# Fitting a helical minibinder to the strands of CheW

A protein surface built largely from strands poses a mixed chemical problem. Greasy side chains lie among charged ones and polar backbone groups, and a binder must compensate for the water it strips from them. Here the surface belongs to CheW from Caldicellulosiruptor, and the partner is a 67-residue minibinder.

Target sequence: MKQYVIFNVGEFSFGVDILEIVEIIKPSKIVKVPAMPQYVEGIIDVRGTSVPVYNLAKRLEIESKSETQKIMIVELSKFPVGFLVDDVSEILKIENDKIEKANENIRGIKRKFIDSVARVGDDMIIILDLKNVLTVEEENEISDMLAENNQ

Starting binder: SREELLEELWEILRENFSEEEAEEAYNEFYEYAGNEEPTLSFIVSRFRLSDDPEEALEELRRMVKRR

A model of the two together, with the target as the first chain:
Amino acid sequence: MKQYVIFNVGEFSFGVDILEIVEIIKPSKIVKVPAMPQYVEGIIDVRGTSVPVYNLAKRLEIESKSETQKIMIVELSKFPVGFLVDDVSEILKIENDKIEKANENIRGIKRKFIDSVARVGDDMIIILDLKNVLTVEEENEISDMLAENNQ
Amino acid sequence: SREELLEELWEILRENFSEEEAEEAYNEFYEYAGNEEPTLSFIVSRFRLSDDPEEALEELRRMVKRR
């Protein structure tokens, strides 16, 4: 049994392992960065630390539904990353027998972003592999940019 | 750190609730989070994001009881 943070983007309910979460904040002023894909919103300051922000709706190619969004900050391998989402609702404990690995795209979400799918009552929760949201090239470019901003 | 989060949780609870309610809630969330810093961070985040501490406490207690 694992615990997942449940969050919403558009009509979709997604989950991510609670162990990956750093914190959830209200959006603050995002400083745009040049020459990055359109789904990279920019950089925010979180208590003196610069954190890149990805627009998850744009990255997954789905419609965003809310005007009052949240930033879900996640610890990834090289640096923390913020994900702009519509809302973050709860922690849900999900039994392993209700979780199935995905081997295909689901409702237009590409398989490379999907870790698994959970069935909870009548609801489907798509558990994302957030490490695959960033490409290796994007990680390197952002790492260089963060180092330059700190000089 | 886990210690900084525990201090923040206590400060939030103490500022918004009676000493008895704050102690009860603190112990409840302490037991629920265990050694998991991310779970504790989620709990603190819900209070930080809320305009109504009593509503946040009620929602978090329902979550904790949903084992």

All structures and binding effects here, however plausible, are computed rather than measured. Each candidate makes substitutions in the current lead, the best binder so far, and replaces it only by improving on it.

## Helix 3 and the target's strands

Q: The starting binder has no reliable placement, so its contacts are unknown. How does it fare with Asn35 to Asp, Pro38 to Phe, Ser45 to Ile and Leu49 to Asn?

A: It fares worse in the prediction. The candidate also lacks a reliable placement, so contacts cannot explain why.

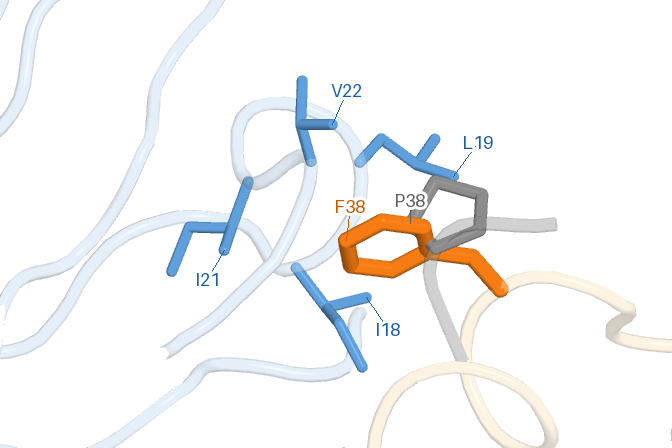
Pro38 to Phe near target Ile18, Leu19, Ile21 and Val22, with the old side chain gray, the new orange and the target's residues blue. The close-ups each come from a single predicted structure, whose polar contacts are dashed; the text counts only contacts that most of the models share.

Q: Would you expect Arg46 to Gln, at a helix 3 position with no established contacts, to loosen the binder's hold?

A: No, the predicted hold tightens, making this the current lead. The binder now has a defined position, with Gln46 grazing target Val88 and Ser89. A shorter, neutral side chain probably fits here more easily than arginine.

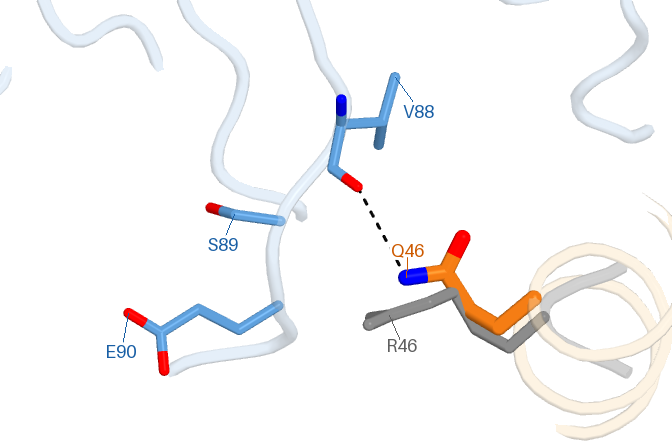
Arg46 to Gln beside target Val88, Ser89 and Glu90.

Q: Binder Phe42 nestles against target Val5, Ile24, Glu90 and Ile91. How would Phe42 to Lys change engagement?

A: It greatly weakens predicted engagement, leaving no dependable placement. This mostly greasy patch likely needs the ring and resists a buried charge.

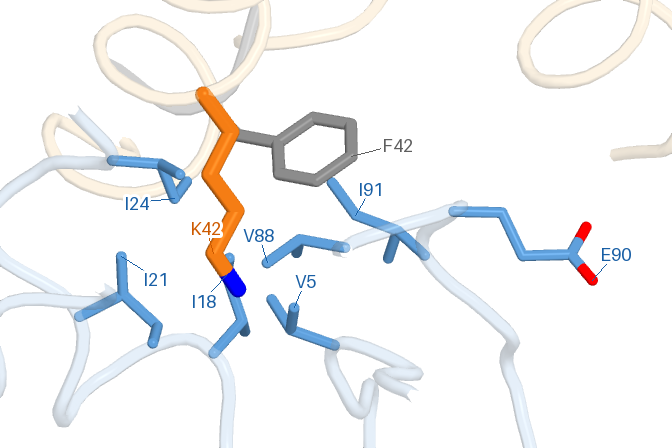
Phe42 to Lys, overlaid on the lead's pose, among target Val5, Ile24 and Ile91.

Q: Binder Thr39 brushes target Ile18 and Ile91, while Ser45 hydrogen-bonds to target Ile24's backbone. Binder Gln46 grazes target Val88 and Ser89, and Leu49 rests on target Ile24, Ile25, Lys26 and Lys70. How do Thr39 to Ile, Ser45 to Ala, Gln46 to Arg and Leu49 to Met fare together?

A: Far worse in the model, with no clear placement. Restoring arginine undoes the earlier gain, and losing serine's hydroxyl may add to the cost.

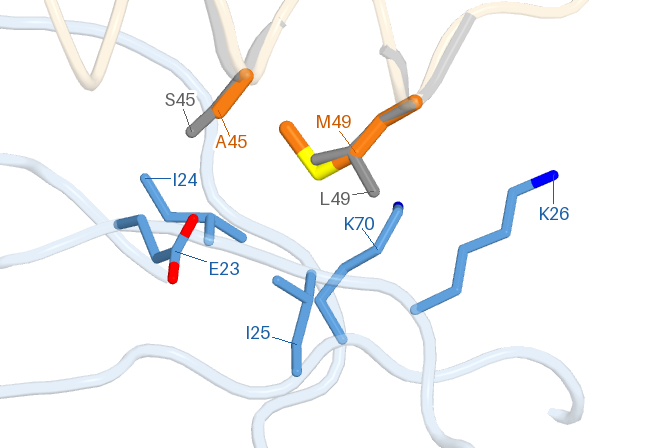
Leu49 to Met and Ser45 to Ala, overlaid on the lead's pose, near target Ile24, Ile25 and Lys26.

Q: Binder Phe42 and Leu49 both lean on target Ile24. Would you expect Phe42 to His with Leu49 to Tyr to loosen the hold?

A: Yes, the predicted hold loosens sharply, and the placement becomes uncertain. Histidine may be too polar, tyrosine too bulky, or both.

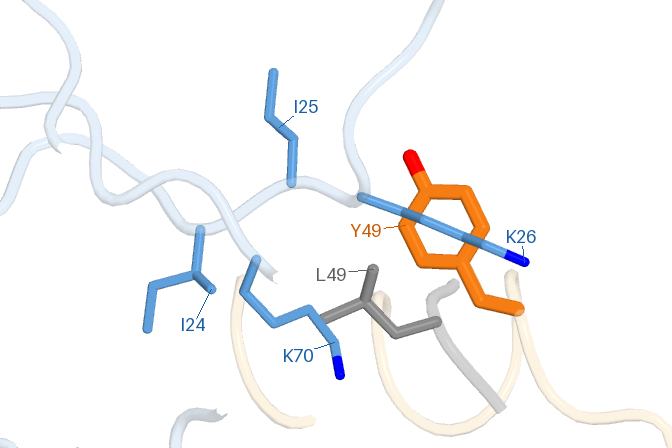
Leu49 to Tyr beside target Ile24, Ile25, Lys26 and Lys70.

Q: How would Thr39 to Met, by target Ile18 and Ile91, and Ser45 to Ile, at the bond to target Ile24, change engagement?

A: Modelled engagement weakens greatly, with no settled position. Isoleucine cannot replace serine's hydrogen bond and may crowd the strand, though methionine could also contribute.

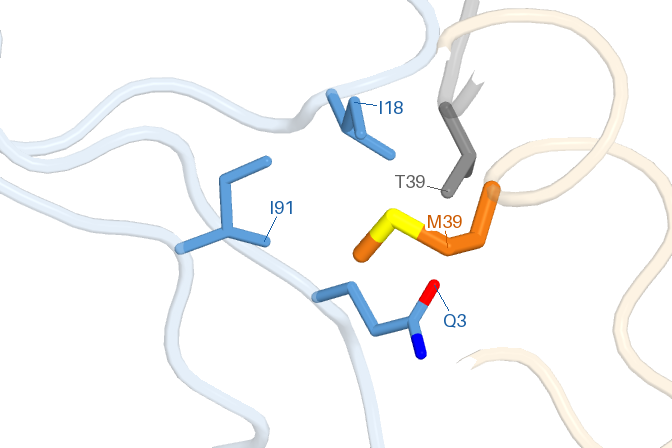
Thr39 to Met near target Gln3, Ile18 and Ile91.

## The salt bridges and the hydrophobic centre

Q: Binder Ser41 hydrogen-bonds to target Val22's backbone, and Leu49 covers the patch around target Ile25. Binder Arg48 and Arg66 form salt bridges with target Glu23 and Glu90, respectively. How do Ser41 to Asn, Arg48 to Val, Leu49 to Phe and Arg66 to Gln fare?

A: They fare far worse in the prediction, and no trustworthy interface emerges. Removing both positive partners of the glutamates is one plausible cause.

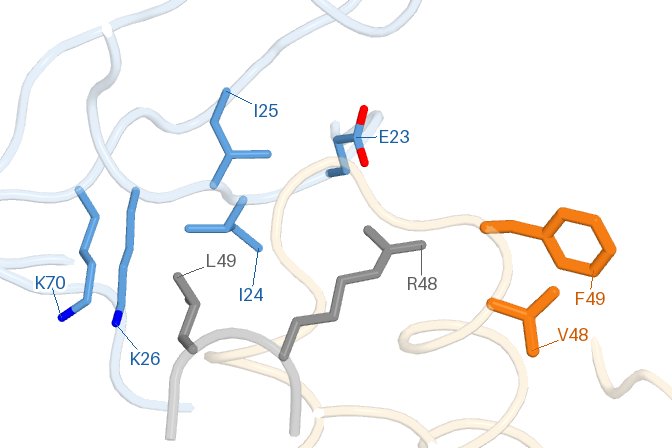
Leu49 to Phe and Arg48 to Val, overlaid on the lead's pose, near target Glu23, Ile25 and Lys70.

Q: Binder Glu36 and Arg67 skim target Gln3 and Lys93, respectively, while Phe42 fills the greasy patch and Arg48 pairs with target Glu23. Would Glu36 to Asp, Phe42 to Glu, Arg48 to Tyr and Arg67 to Val loosen the hold?

A: Yes, the computed hold loosens severely, with no reliable docking. A carboxylate among hydrophobic groups and near target Glu90 is a likely liability.

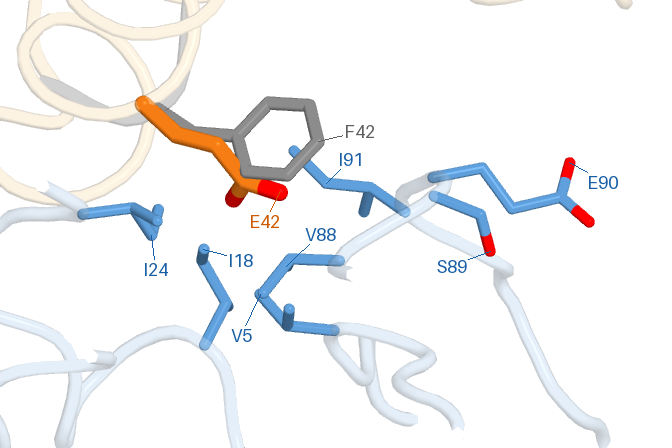
Phe42 to Glu, overlaid on the lead's pose, among target Val5, Ile24, Glu90 and Ile91.

Q: Binder Pro38 sits against target Ile18 and Leu19. How would Pro38 to Ile change engagement, alongside Thr39 to Glu and Phe42 to Arg by target Ile91, and Arg48 to Asn opposite target Glu23?

A: Predicted engagement falls steeply, and the position is unresolved. Adding charge at greasy contacts while removing a salt bridge probably hurts in both places.

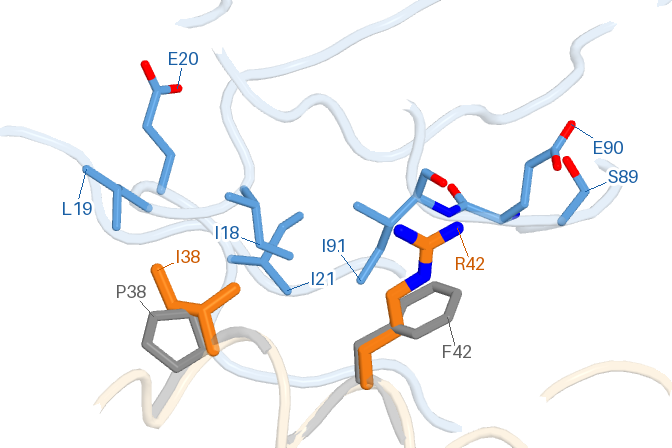
Phe42 to Arg and Pro38 to Ile, overlaid on the lead's pose, near target Ile18, Leu19 and Ile91.

Q: Binder Thr39 only just reaches target Ile18 and Ile91, and Leu49 meets target Ile24, Ile25, Lys26 and Lys70. How does Thr39 to Ile with Leu49 to Val fare?

A: It fares far better in the model and becomes the current lead. Ile39 presses against target Ile91, while Val49 keeps leucine's partners. Extra hydrophobic contact and a more compact fit may both help, but neither substitution is tested alone. Ile39 also appears in an earlier, losing candidate, where its companions may mask a benefit.

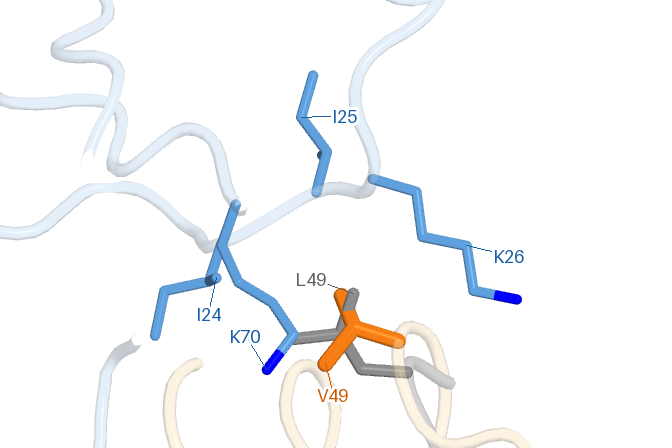
Leu49 to Val beside target Ile24, Ile25, Lys26 and Lys70.

Q: Binder Phe42 occupies the hydrophobic centre, and Arg67 lies near the like charge of target Lys93. Would Phe42 to Asn with Arg67 to Ile loosen the hold?

A: Yes, the predicted hold is much looser, with no firm placement. Losing the ring probably outweighs any relief from repulsion.

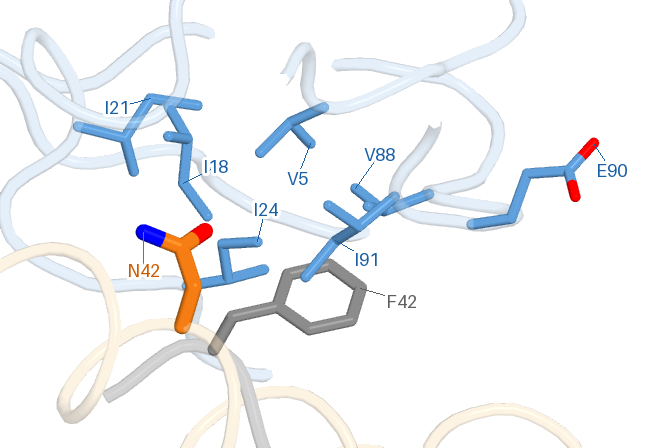
Phe42 to Asn among target Val5, Ile24, Glu90 and Ile91.

Q: Binder Ile39 contacts target Ile91, and Ser41 bonds to target Val22's backbone. How would Ile39 to Leu with Ser41 to Tyr change engagement?

A: It greatly weakens modelled engagement, leaving the interface undefined. Tyrosine likely cannot put its hydroxyl where serine does, and leucine's different branching may matter too.

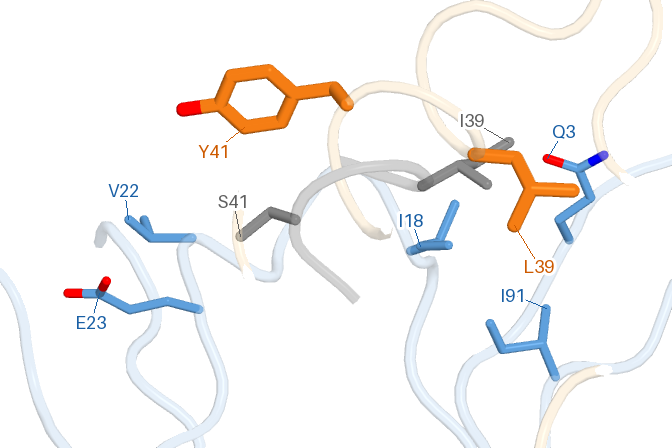
Ile39 to Leu and Ser41 to Tyr near target Ile18, Val22 and Ile91.

Q: Binder Tyr32 grazes target Gln3 and Ile91. How does Tyr32 to Gln fare with Ser41 to Thr at target Val22, Phe42 to Asn in the centre, and Arg67 to Lys near target Lys93?

A: Far worse by prediction, with no convincing placement. Threonine and lysine retain much of the old chemistry, so the missing phenylalanine is the main suspect.

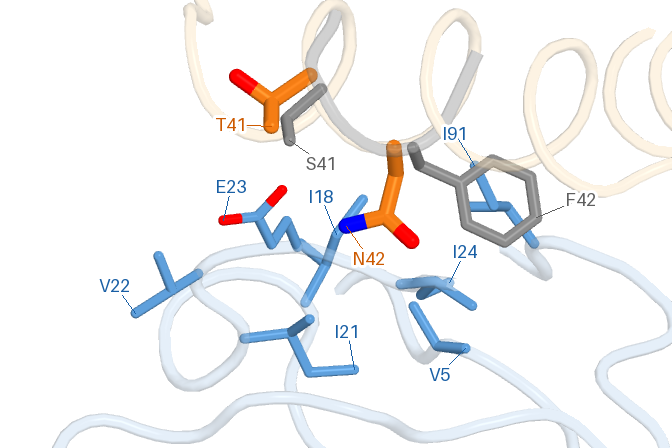
Phe42 to Asn and Ser41 to Thr near target Val5, Val22, Ile24 and Ile91.

## The flanking loops and polar edges

Q: Binder Glu36, in a loop, now lightly touches target Leu19. Would you expect Glu36 to Ser to loosen the hold?

A: No, the predicted hold is about unchanged, so the current lead stays. Ser36 makes no lasting contact, suggesting the original touch contributes little.

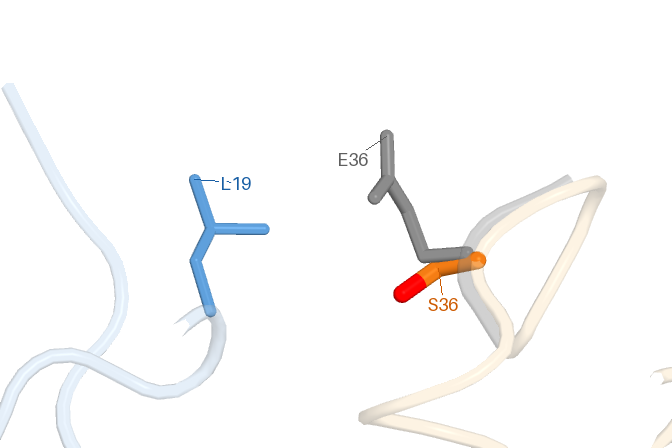
Glu36 to Ser near target Leu19.

Q: Binder Arg48 and Arg66 pair with target Glu23 and Glu90, Val49 covers the patch around target Ile25, and Ser50 skims target Lys26. How would Arg48 to Asp, Val49 to Met, Ser50 to Gly and Arg66 to Ala change engagement?

A: Computed engagement weakens drastically, and the binder cannot be placed reliably. Both bridging arginines are gone, and aspartate may repel target Glu23.

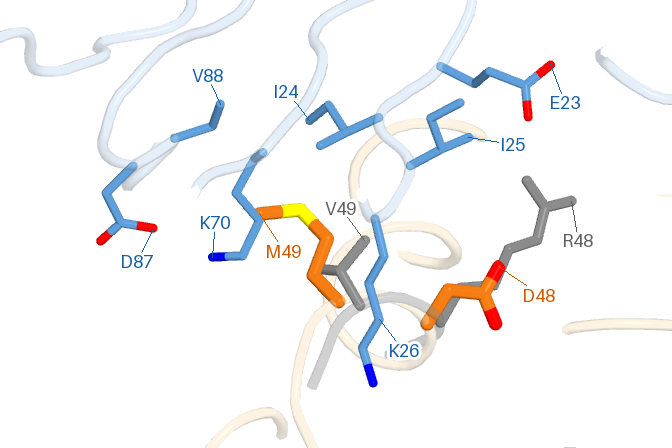
Val49 to Met and Arg48 to Asp, overlaid on the lead's pose, near target Glu23, Ile25 and Lys26.

Q: Binder Asn35 and Arg61 have no steady target partners, while Glu36 brushes target Leu19 and Ser50 brushes target Lys26. How do Asn35 to Gly, Glu36 to Ser, Ser50 to Ala and Arg61 to Ile fare?

A: They fare better in the prediction, and all four carry forward. Ala50 still grazes target Lys26 and the others make no steady contact, so the contacts do not explain the gain.

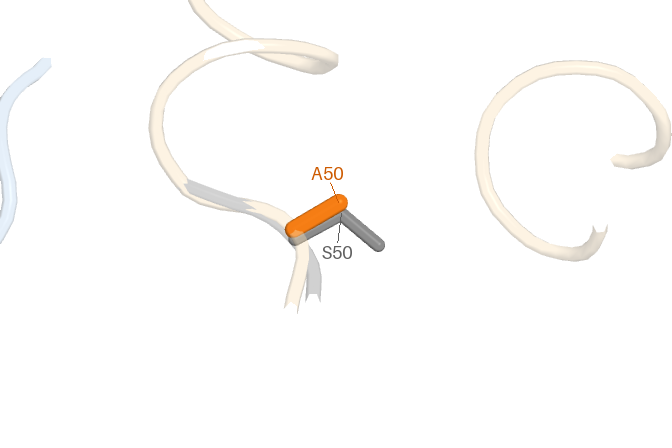
Ser50 to Ala, with no target residue close enough to draw.

Q: In the current lead, Gln46 hydrogen-bonds to target Val88's backbone. Would Gln46 to His loosen the hold?

A: Yes, the modelled hold loosens greatly. His46 only skims target Val88 and Ser89. Its rigid ring apparently cannot reproduce the bond made by glutamine's flexible side chain.

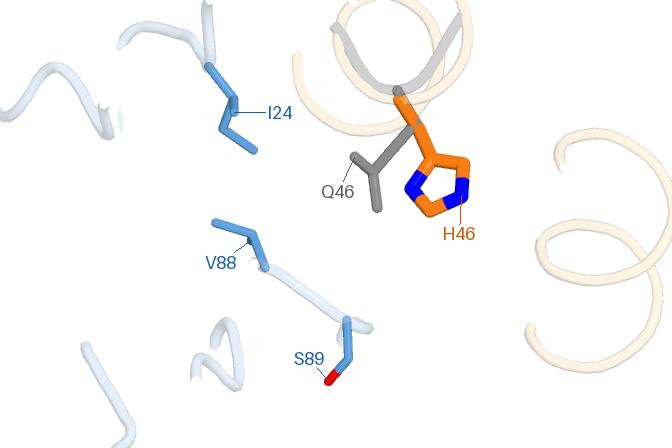
Gln46 to His beside target Ile24, Val88 and Ser89.

Q: Binder Tyr32 grazes target Gln3 and Ile91, Ile39 rests on target Ile91, and Arg48 and Arg66 supply salt bridges. How would Tyr32 to Arg, Ile39 to Val, Arg48 to Leu and Arg66 to Ile change engagement?

A: Predicted engagement is much weaker, and the binder sits differently. Val39 meets target Gln3, while the other three lose steady contact. The missing salt bridges may have helped orient the binder.

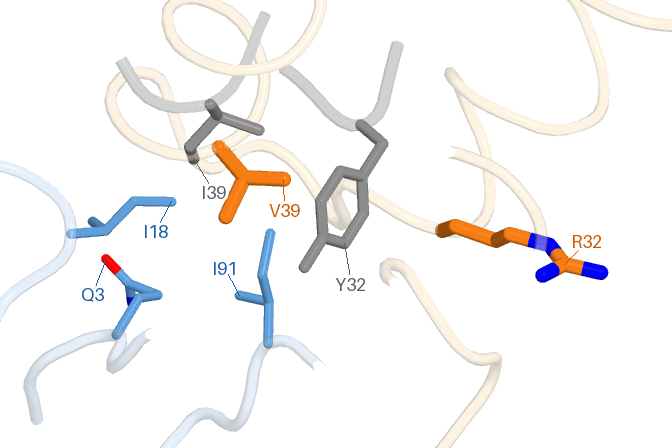
Ile39 to Val and Tyr32 to Arg near target Gln3, Ile18 and Ile91.

Q: Binder Ser45 lies against target Ile24 and bonds to its backbone, while Ala50 grazes target Lys26. How does Ser45 to Leu with Ala50 to Glu fare?

A: It fares far worse in the model, with no dependable position. Leucine's bulk and missing hydroxyl probably outweigh any attraction between glutamate and the target's lysine.

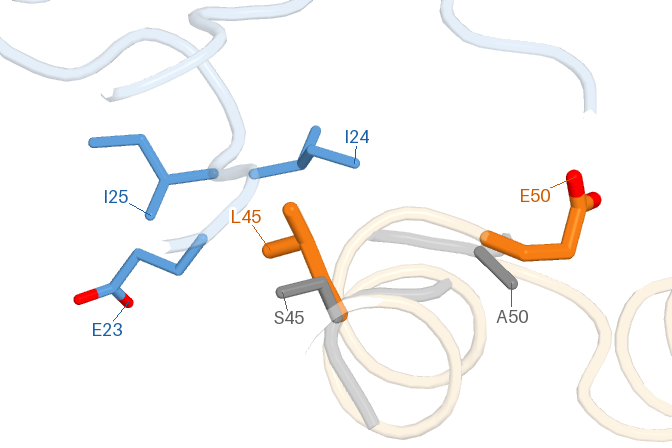
Ser45 to Leu and Ala50 to Glu, overlaid on the lead's pose, near target Glu23, Ile24 and Ile25.

## What this face of CheW wants

The best design overall combines Asn35 to Gly, Glu36 to Ser, Thr39 to Ile, Arg46 to Gln, Leu49 to Val, Ser50 to Ala and Arg61 to Ile. It is predicted to fare far better than the start, with a confidently modelled interface.

Final binder: SREELLEELWEILRENFSEEEAEEAYNEFYEYAGGSEPILSFIVSQFRVADDPEEALEELIRMVKRR

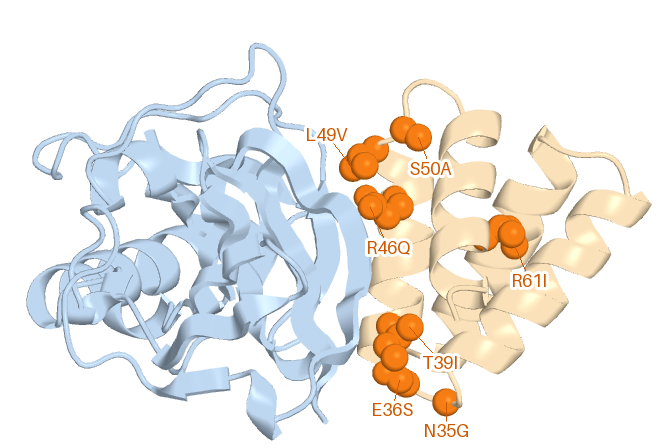
The final complex, with the target pale blue, the binder pale orange and side chains that differ from the start as orange spheres.

The predictions favor a hydrophobic stripe along binder helix 3. Phe42 anchors it against target Val5, Ile24, Glu90 and Ile91. At one end, Pro38 meets target Ile18 and Leu19, and Ile39 meets target Ile91. At the other, compact Val49 covers the patch around target Ile25. Binder Met63 adds contact with target Glu90 and Ile91 from helix 4.

They also favor neutral polar side chains sized to reach the target's backbone: binder Ser41, Ser45 and Gln46 bond to target Val22, Ile24 and Val88, respectively. Around them, binder Arg48, Asp51 and Arg66 complement the charges of target Glu23, Lys26 and Glu90.

Single substitutions support Phe42 and Gln46 directly, while the other preferences rest on grouped substitutions or modelled contacts alone. With that caution, the predictions favor avoiding polar or charged residues at binder position 42, arginine or histidine at 46, added bulk at 41, 45 and 49, and the loss of the bridging arginines.